Mutating a minibinder against Capnocytophaga RecA

A cysteine in a helix, flanked by a threonine and a tyrosine, marks this site on the recombinase RecA from Capnocytophaga. Nearby, a glycine-containing loop runs into the first turn of another helix.

The target sequence, possibly just one domain of the protein: MSFTTQQRKELTALKGIGDVFVTRLEQMGLDSVDKLAEASVDFILSAGAAITKSTCYKNSPQARKAAEEAIYWATEKLKKENVT

The starting 76-residue binder: SNMSYGELEAYGREKGPGGEKISLEDIKKYYEDEQIAEMKELAKDEEKYLAFFKNTFDDIESIAIMVATGRIILNQ

Predicted complex (target, then binder):
């Protein structure tokens, strides 16, 4: 599966997140709001380092911040769904 | 955009990894010696270094931060 066009647009509007980052989330199996909301930052960074073949990625503060923003976005999307 | 390597470095130095100016202390806090050595080797070739981080990050700010980081490491 993959994020919808609207979800992808919302994700790429977040600071530090573009199409490459979203595609990377899908490659590691975090391809829906539910899965992304349950993910850990450490998992995203470790899987991202493996995909990019870069040890620097997993300790990058920029990558960490992007992962945190993505998880927060997903958590907020689920809260809005529960309210309605 | 068509920012030069030097323009990216200047921008990255102002932005820093936490939204603050980059320091060597911060680099050593975030990255282990092995990772610093990896960046140092990559940064010896500016074209390769830039290409590597353009494939790693989407946004110009993150790329600029890595360019500035590499420059700081090389100057040590």
């Amino acid at each position: 599966m993959s994020f919808t066009t609207q979800q992808r647009k919302e994700l790429t509007a977040l600071k530090g997140i573009g199409d490459v980052f979203v595609t990377r989330l899908e490659q590691m199996g975090l391809d829906s709001v539910d899965k992304l909301a349950e993910a850990s930052v450490d998992f995203i960074l470790s899987a991202g380092a493996a995909i990019t073949k870069s040890t620097c990625y997993k300790n990058s503060p920029q990558a960490r911040k992007a992962a945190e923003e993505a998880i927060y976005w997903a958590t907020e999307k689920l809260k809005k769904e529960n309210v309605t | 955009s068509n920012m030069s390597y030097g323009e990216l470095e200047a921008y990255g130095r102002e932005k820093g990894p936490g939204g603050e100016k980059i320091s060597l202390e911060d680099i050593k806090k975030y990255y282990e010696d092995e990772q610093i050595a990896e960046m140092k080797e990559l940064a010896k070739d500016e074209e390769k270094y830039l290409a590597f981080f353009k494939n790693t990050f989407d946004d110009i700010e993150s790329i600029a931060i890595m360019v500035a980081t590499g420059r700081i490491i090389l100057n040590q």

Every structure and every effect on binding here is computed, not measured. Each mutant is compared with its parent, the best design so far, and only improvements are carried forward.

With Y31S and D58V in place, the binder is predicted to fall far short of the parent. Y31 lies against target C56, N59, S60 and P61, while D58 hydrogen-bonds to the target backbone from G18 to F21, a helix start well suited to a carboxylate. Serine gives up the ring and valine the carboxylate. The mutant has no reliable pose, and either mutation could be responsible.

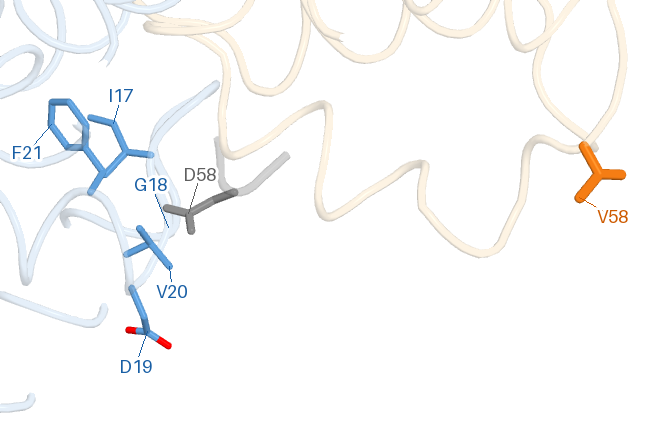
D58V overlaid on the parent's pose beside target I17 to F21, with the old side chain gray, the new one orange and target residues blue. These views use one predicted model apiece and draw its polar contacts as dashes; the text counts only contacts that most of the models share.

E61K: a worse predicted binder. E61 forms a salt bridge with target K15, and the lysine mutant cannot be placed with confidence. Bringing two positive charges together is the likely cost.

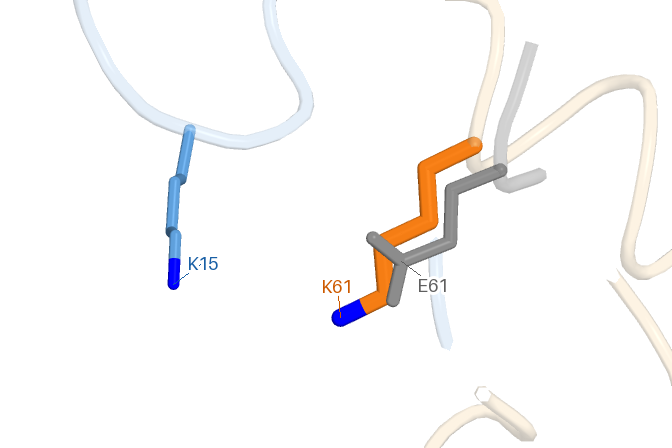
E61K beside target K15.

The Y30M change badly hurts predicted binding. The tyrosine rests on target P61, a common pairing of rings. With methionine the pose becomes uncertain, perhaps because a flexible, unbranched chain gives the proline a less defined surface.

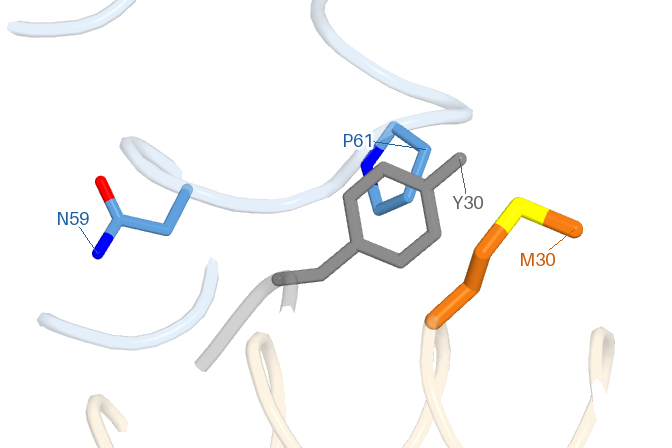
Y30M overlaid on the parent's pose, with target N59 and P61.

The computed binding call for I27V with A51K is essentially no change. Neither position holds a contact with the target before or after, which probably explains the tolerance. The parent stays.

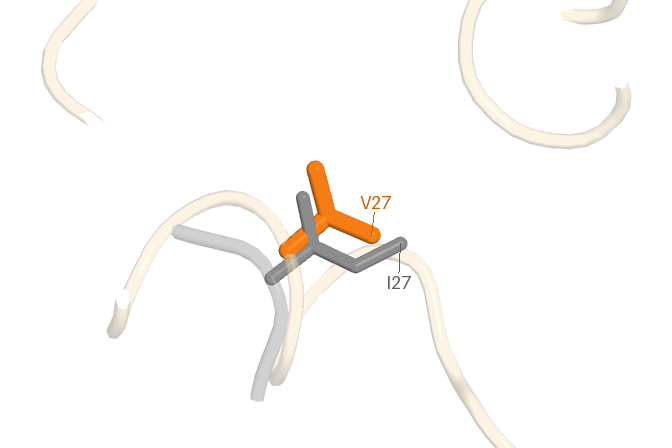
I27V, with no target residue near enough to draw.

The E38A and I65E mutant shows sharply reduced binding in the model. Alanine cannot make E38's hydrogen bond to target T55, and glutamate puts a charge where I65 leans on target Q62. No dependable pose emerges, and the two effects cannot be separated.

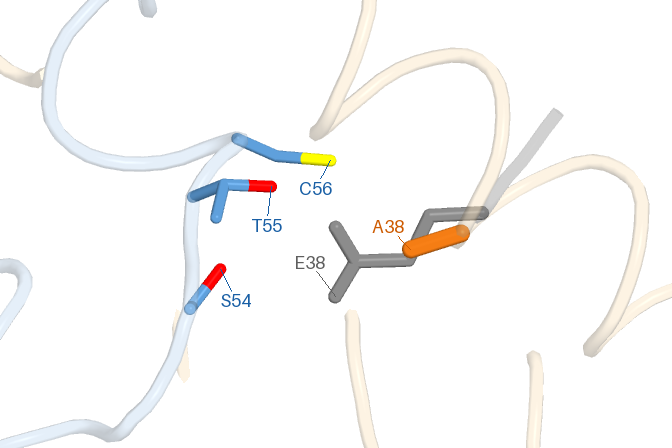
E38A overlaid on the parent's pose, with target S54, T55 and C56.

With S62L, the binder is expected to underperform the parent by a wide margin. The small serine in helix 5 sits against target Q62. Leucine leaves the docking unresolved, plausibly because it is too bulky or too nonpolar beside that amide.

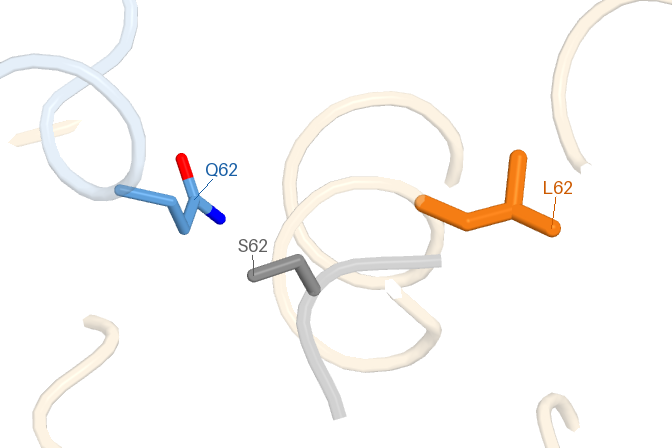
S62L overlaid on the parent's pose, next to target Q62.

D59G: a far worse binder, by prediction. This loop aspartate touches target G16, and the mutant finds no settled pose. Besides removing the side chain, glycine may loosen the loop that presents the binder's F57 and D58.

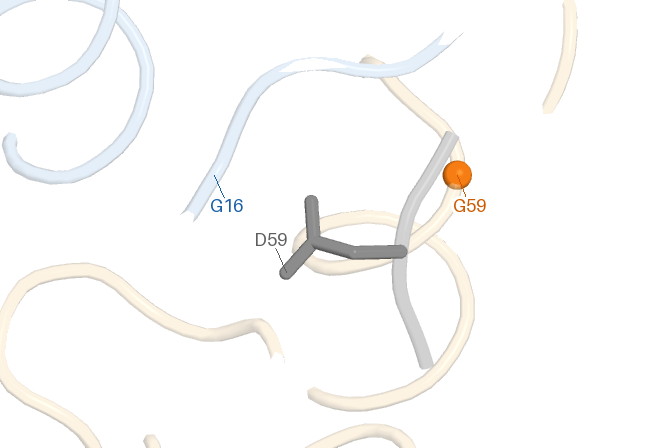
D59G next to target G16.

The Q35D change greatly helps predicted binding. From helix 3, the glutamine hydrogen-bonds to target N59 and the backbone of T55. Aspartate still bonds to N59, now bonds to the T55 side chain, and rests against target C56. The shorter, charged group seems to fit these polar partners better. Elsewhere, binder D58 picks up target I17, while E38 loses its bond to T55. This mutant becomes the parent.

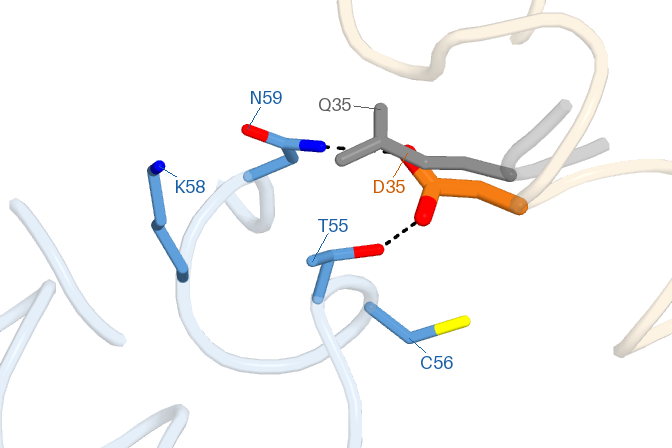
Q35D among target T55, C56, K58 and N59.

For G6E with E32T, the computed binding call is a gain. Position 6 makes no lasting target contact, and loop position 32 only grazes target N59 either way, so their own contacts do not explain it. The effect may be indirect, since binder E38 now touches target S54 and bonds to both the backbone and side chain of T55. Both mutations are kept.

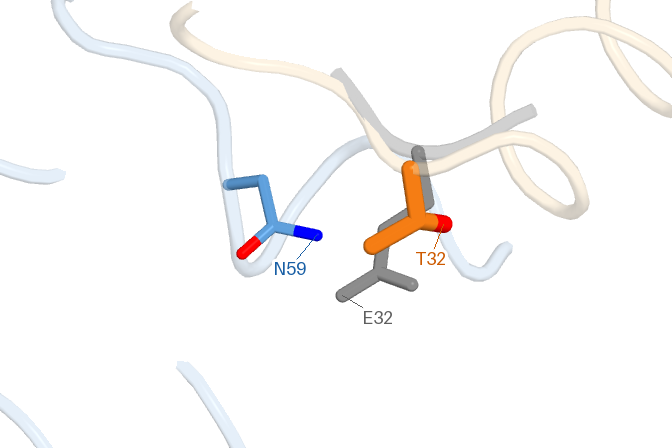
E32T near target N59.

The T56Y mutant shows much weaker predicted binding. Tyrosine keeps the threonine's backbone hydrogen bond to target R24 and its contact with Y57, and adds packing and a hydrogen bond at target T52. But binder E38 loses its S54 contact and its bonds to T55. Accommodating the ring may shift helix 3, a cost that a regained salt bridge from E61 to target K15 does not repay.

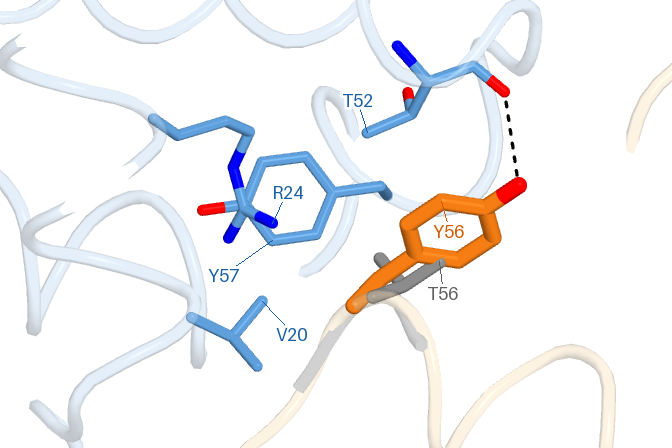
T56Y with target V20, R24, T52 and Y57.

With F52W in place, modelled binding drops far below the parent's. F52, in helix 4, lies on target S54, and tryptophan reaches K53 as well. Again binder E38 suffers, losing its packing against S54 and T55 and its bond to the T55 backbone. The larger ring probably crowds it.

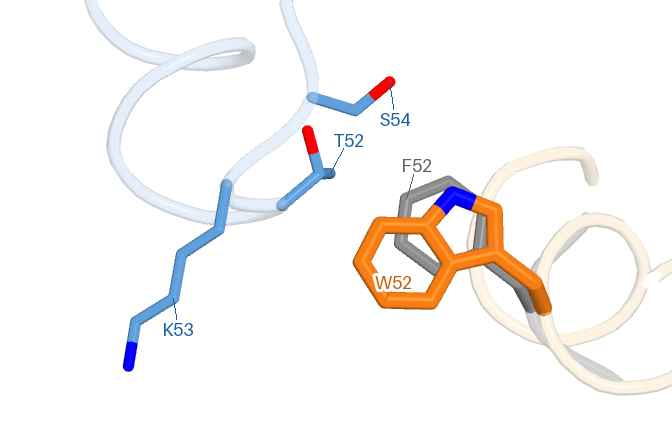
F52W against target T52, K53 and S54.

D58N: a much poorer predicted binder. Aspartate bonds to the backbone of target G18, D19, V20 and F21, whereas asparagine switches to that of T12, G16 and I17. Binder E38 also lets go of T55. The two side chains are nearly the same size, so the helix start apparently wants the negative charge and two acceptor oxygens.

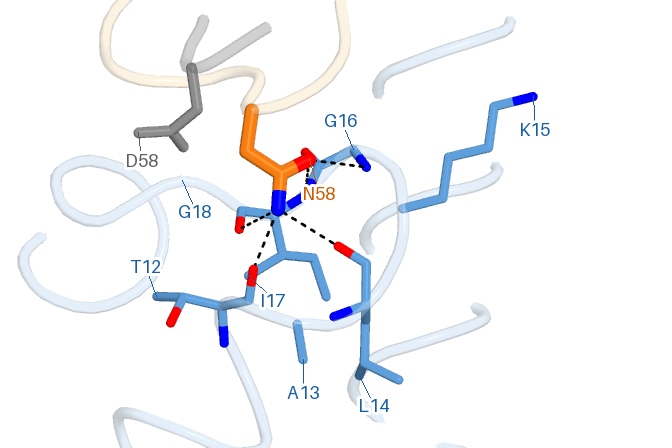
D58N beside target T12 to G18.

Together, D35K and F52N severely hurt predicted binding. Lysine puts a long cation where aspartate bonds to target T55, C56 and N59, and asparagine removes the ring lying on target S54. Either could account for the lack of a convincing pose.

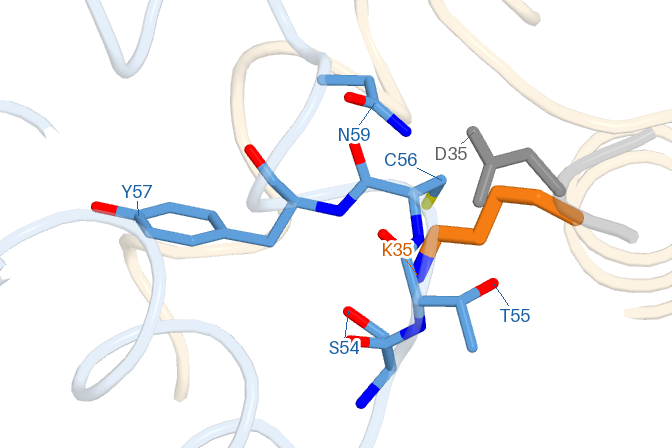
D35K overlaid on the parent's pose, with target S54 to Y57 and N59.

The computed call for E38D is a loss of binding. Glutamate reaches the hydroxyl of target T55 and the backbone of T55 and C56. Aspartate holds no steady contact, and binder N55 also loses its backbone bond to target R24. With the charge unchanged, reach seems to be what matters.

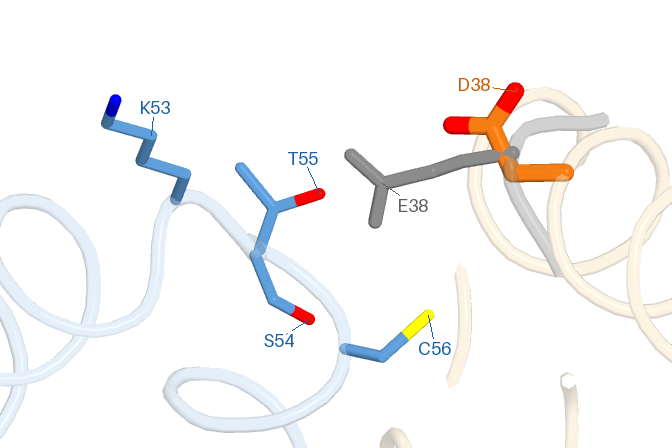
E38D with target K53 to C56.

The F53M mutant shows reduced binding in the model. The phenylalanine presses against target C56, which methionine only brushes, and binder D58 loses its bond to the D19 backbone. Binder F57 gains a contact with target S60, but a ring at 53 appears to cover the cysteine better.

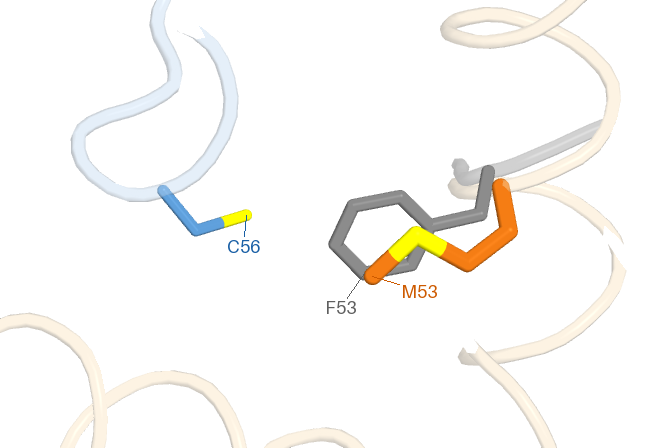
F53M next to target C56.

With Y30I and M66F in place, the binder is predicted to outbind the parent. Isoleucine keeps the contact with target P61, and phenylalanine settles against target Q62, which methionine hardly reached. Binder P17 and I65 lose their contacts with P61 and Q62, respectively. Branched isoleucine may support the proline where Y30M could not, or F66 may outweigh a cost at 30. Neither is tested alone, and both go forward.

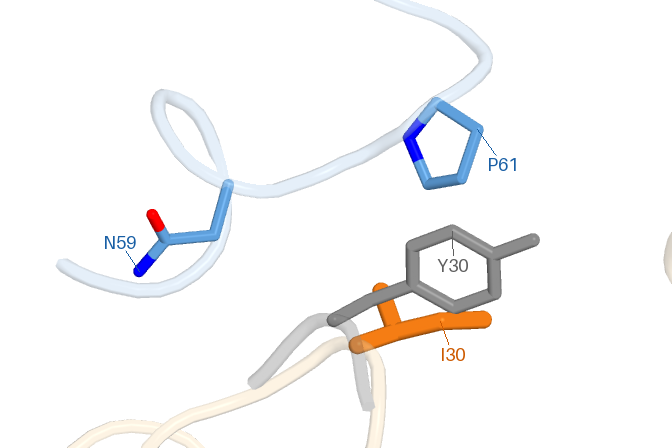
Y30I with target N59 and P61.

T56L: no real change in predicted binding. Leucine retains the backbone bond to target R24 and the Y57 contact, and adds contacts with target T52 and S54. Unlike tyrosine, it leaves binder E38's bonds intact, which may be why it is tolerated. It is not kept.

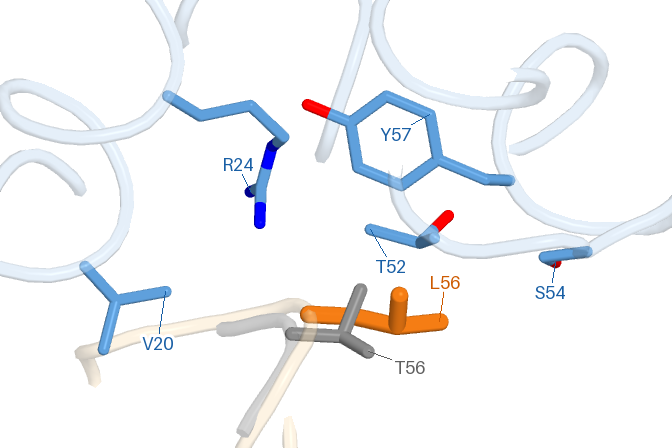
T56L among target V20, R24, T52, S54 and Y57.

Combining F57S and D59L strongly hurts computed binding. F57 nestles among target Y57, Q62 and A63, a space serine could hardly fill, and leucine replaces the polar aspartate beside target G16. The model cannot dock this mutant reliably, and neither mutation can be singled out.

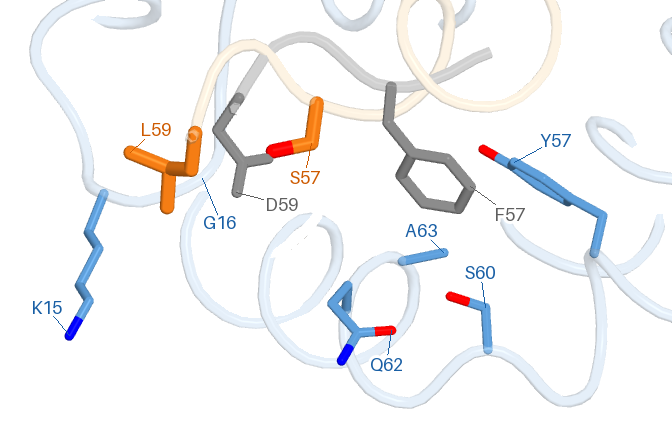
F57S and D59L with target K15, G16, Y57, S60, Q62 and A63.

The best design overall carries G6E, Y30I, E32T, Q35D and M66F. Its interface is modelled with confidence, and it is predicted to bind far better than the start.

Its sequence: SNMSYEELEAYGREKGPGGEKISLEDIKKIYTDEDIAEMKELAKDEEKYLAFFKNTFDDIESIAIFVATGRIILNQ

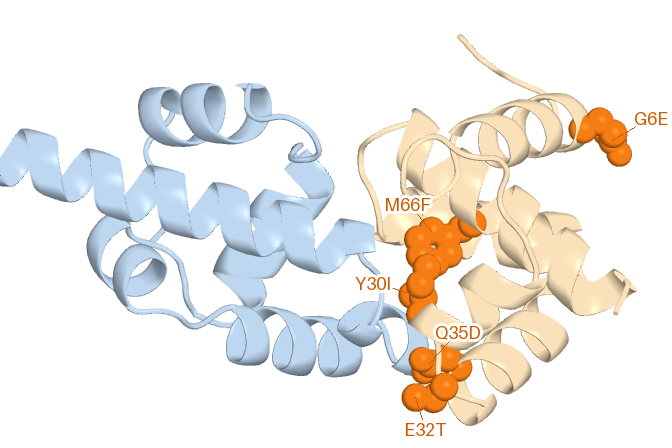
The final complex, target pale blue and binder pale orange, with side chains that differ from the start as orange spheres.

The predictions favor three precisely placed carboxylates on the binder: aspartate at 58 for the target backbone from G18 to F21, aspartate at 35 for target T55 and N59, and the longer glutamate at 38 for T55 and C56. Around them, they favor phenylalanine at 52 and 53, against target S54 and C56, a small serine at 62, aspartate over glycine at 59, and glutamate over lysine at 61. Support for binder Y31, F57 and the I30 and F66 pair comes only from double mutants.

They disfavor neutralizing D58, shortening E38, and putting methionine at 30 or 53. They also warn against tryptophan at 52 and tyrosine at 56, where a larger side chain touches more of the target but disturbs E38's hold on T55.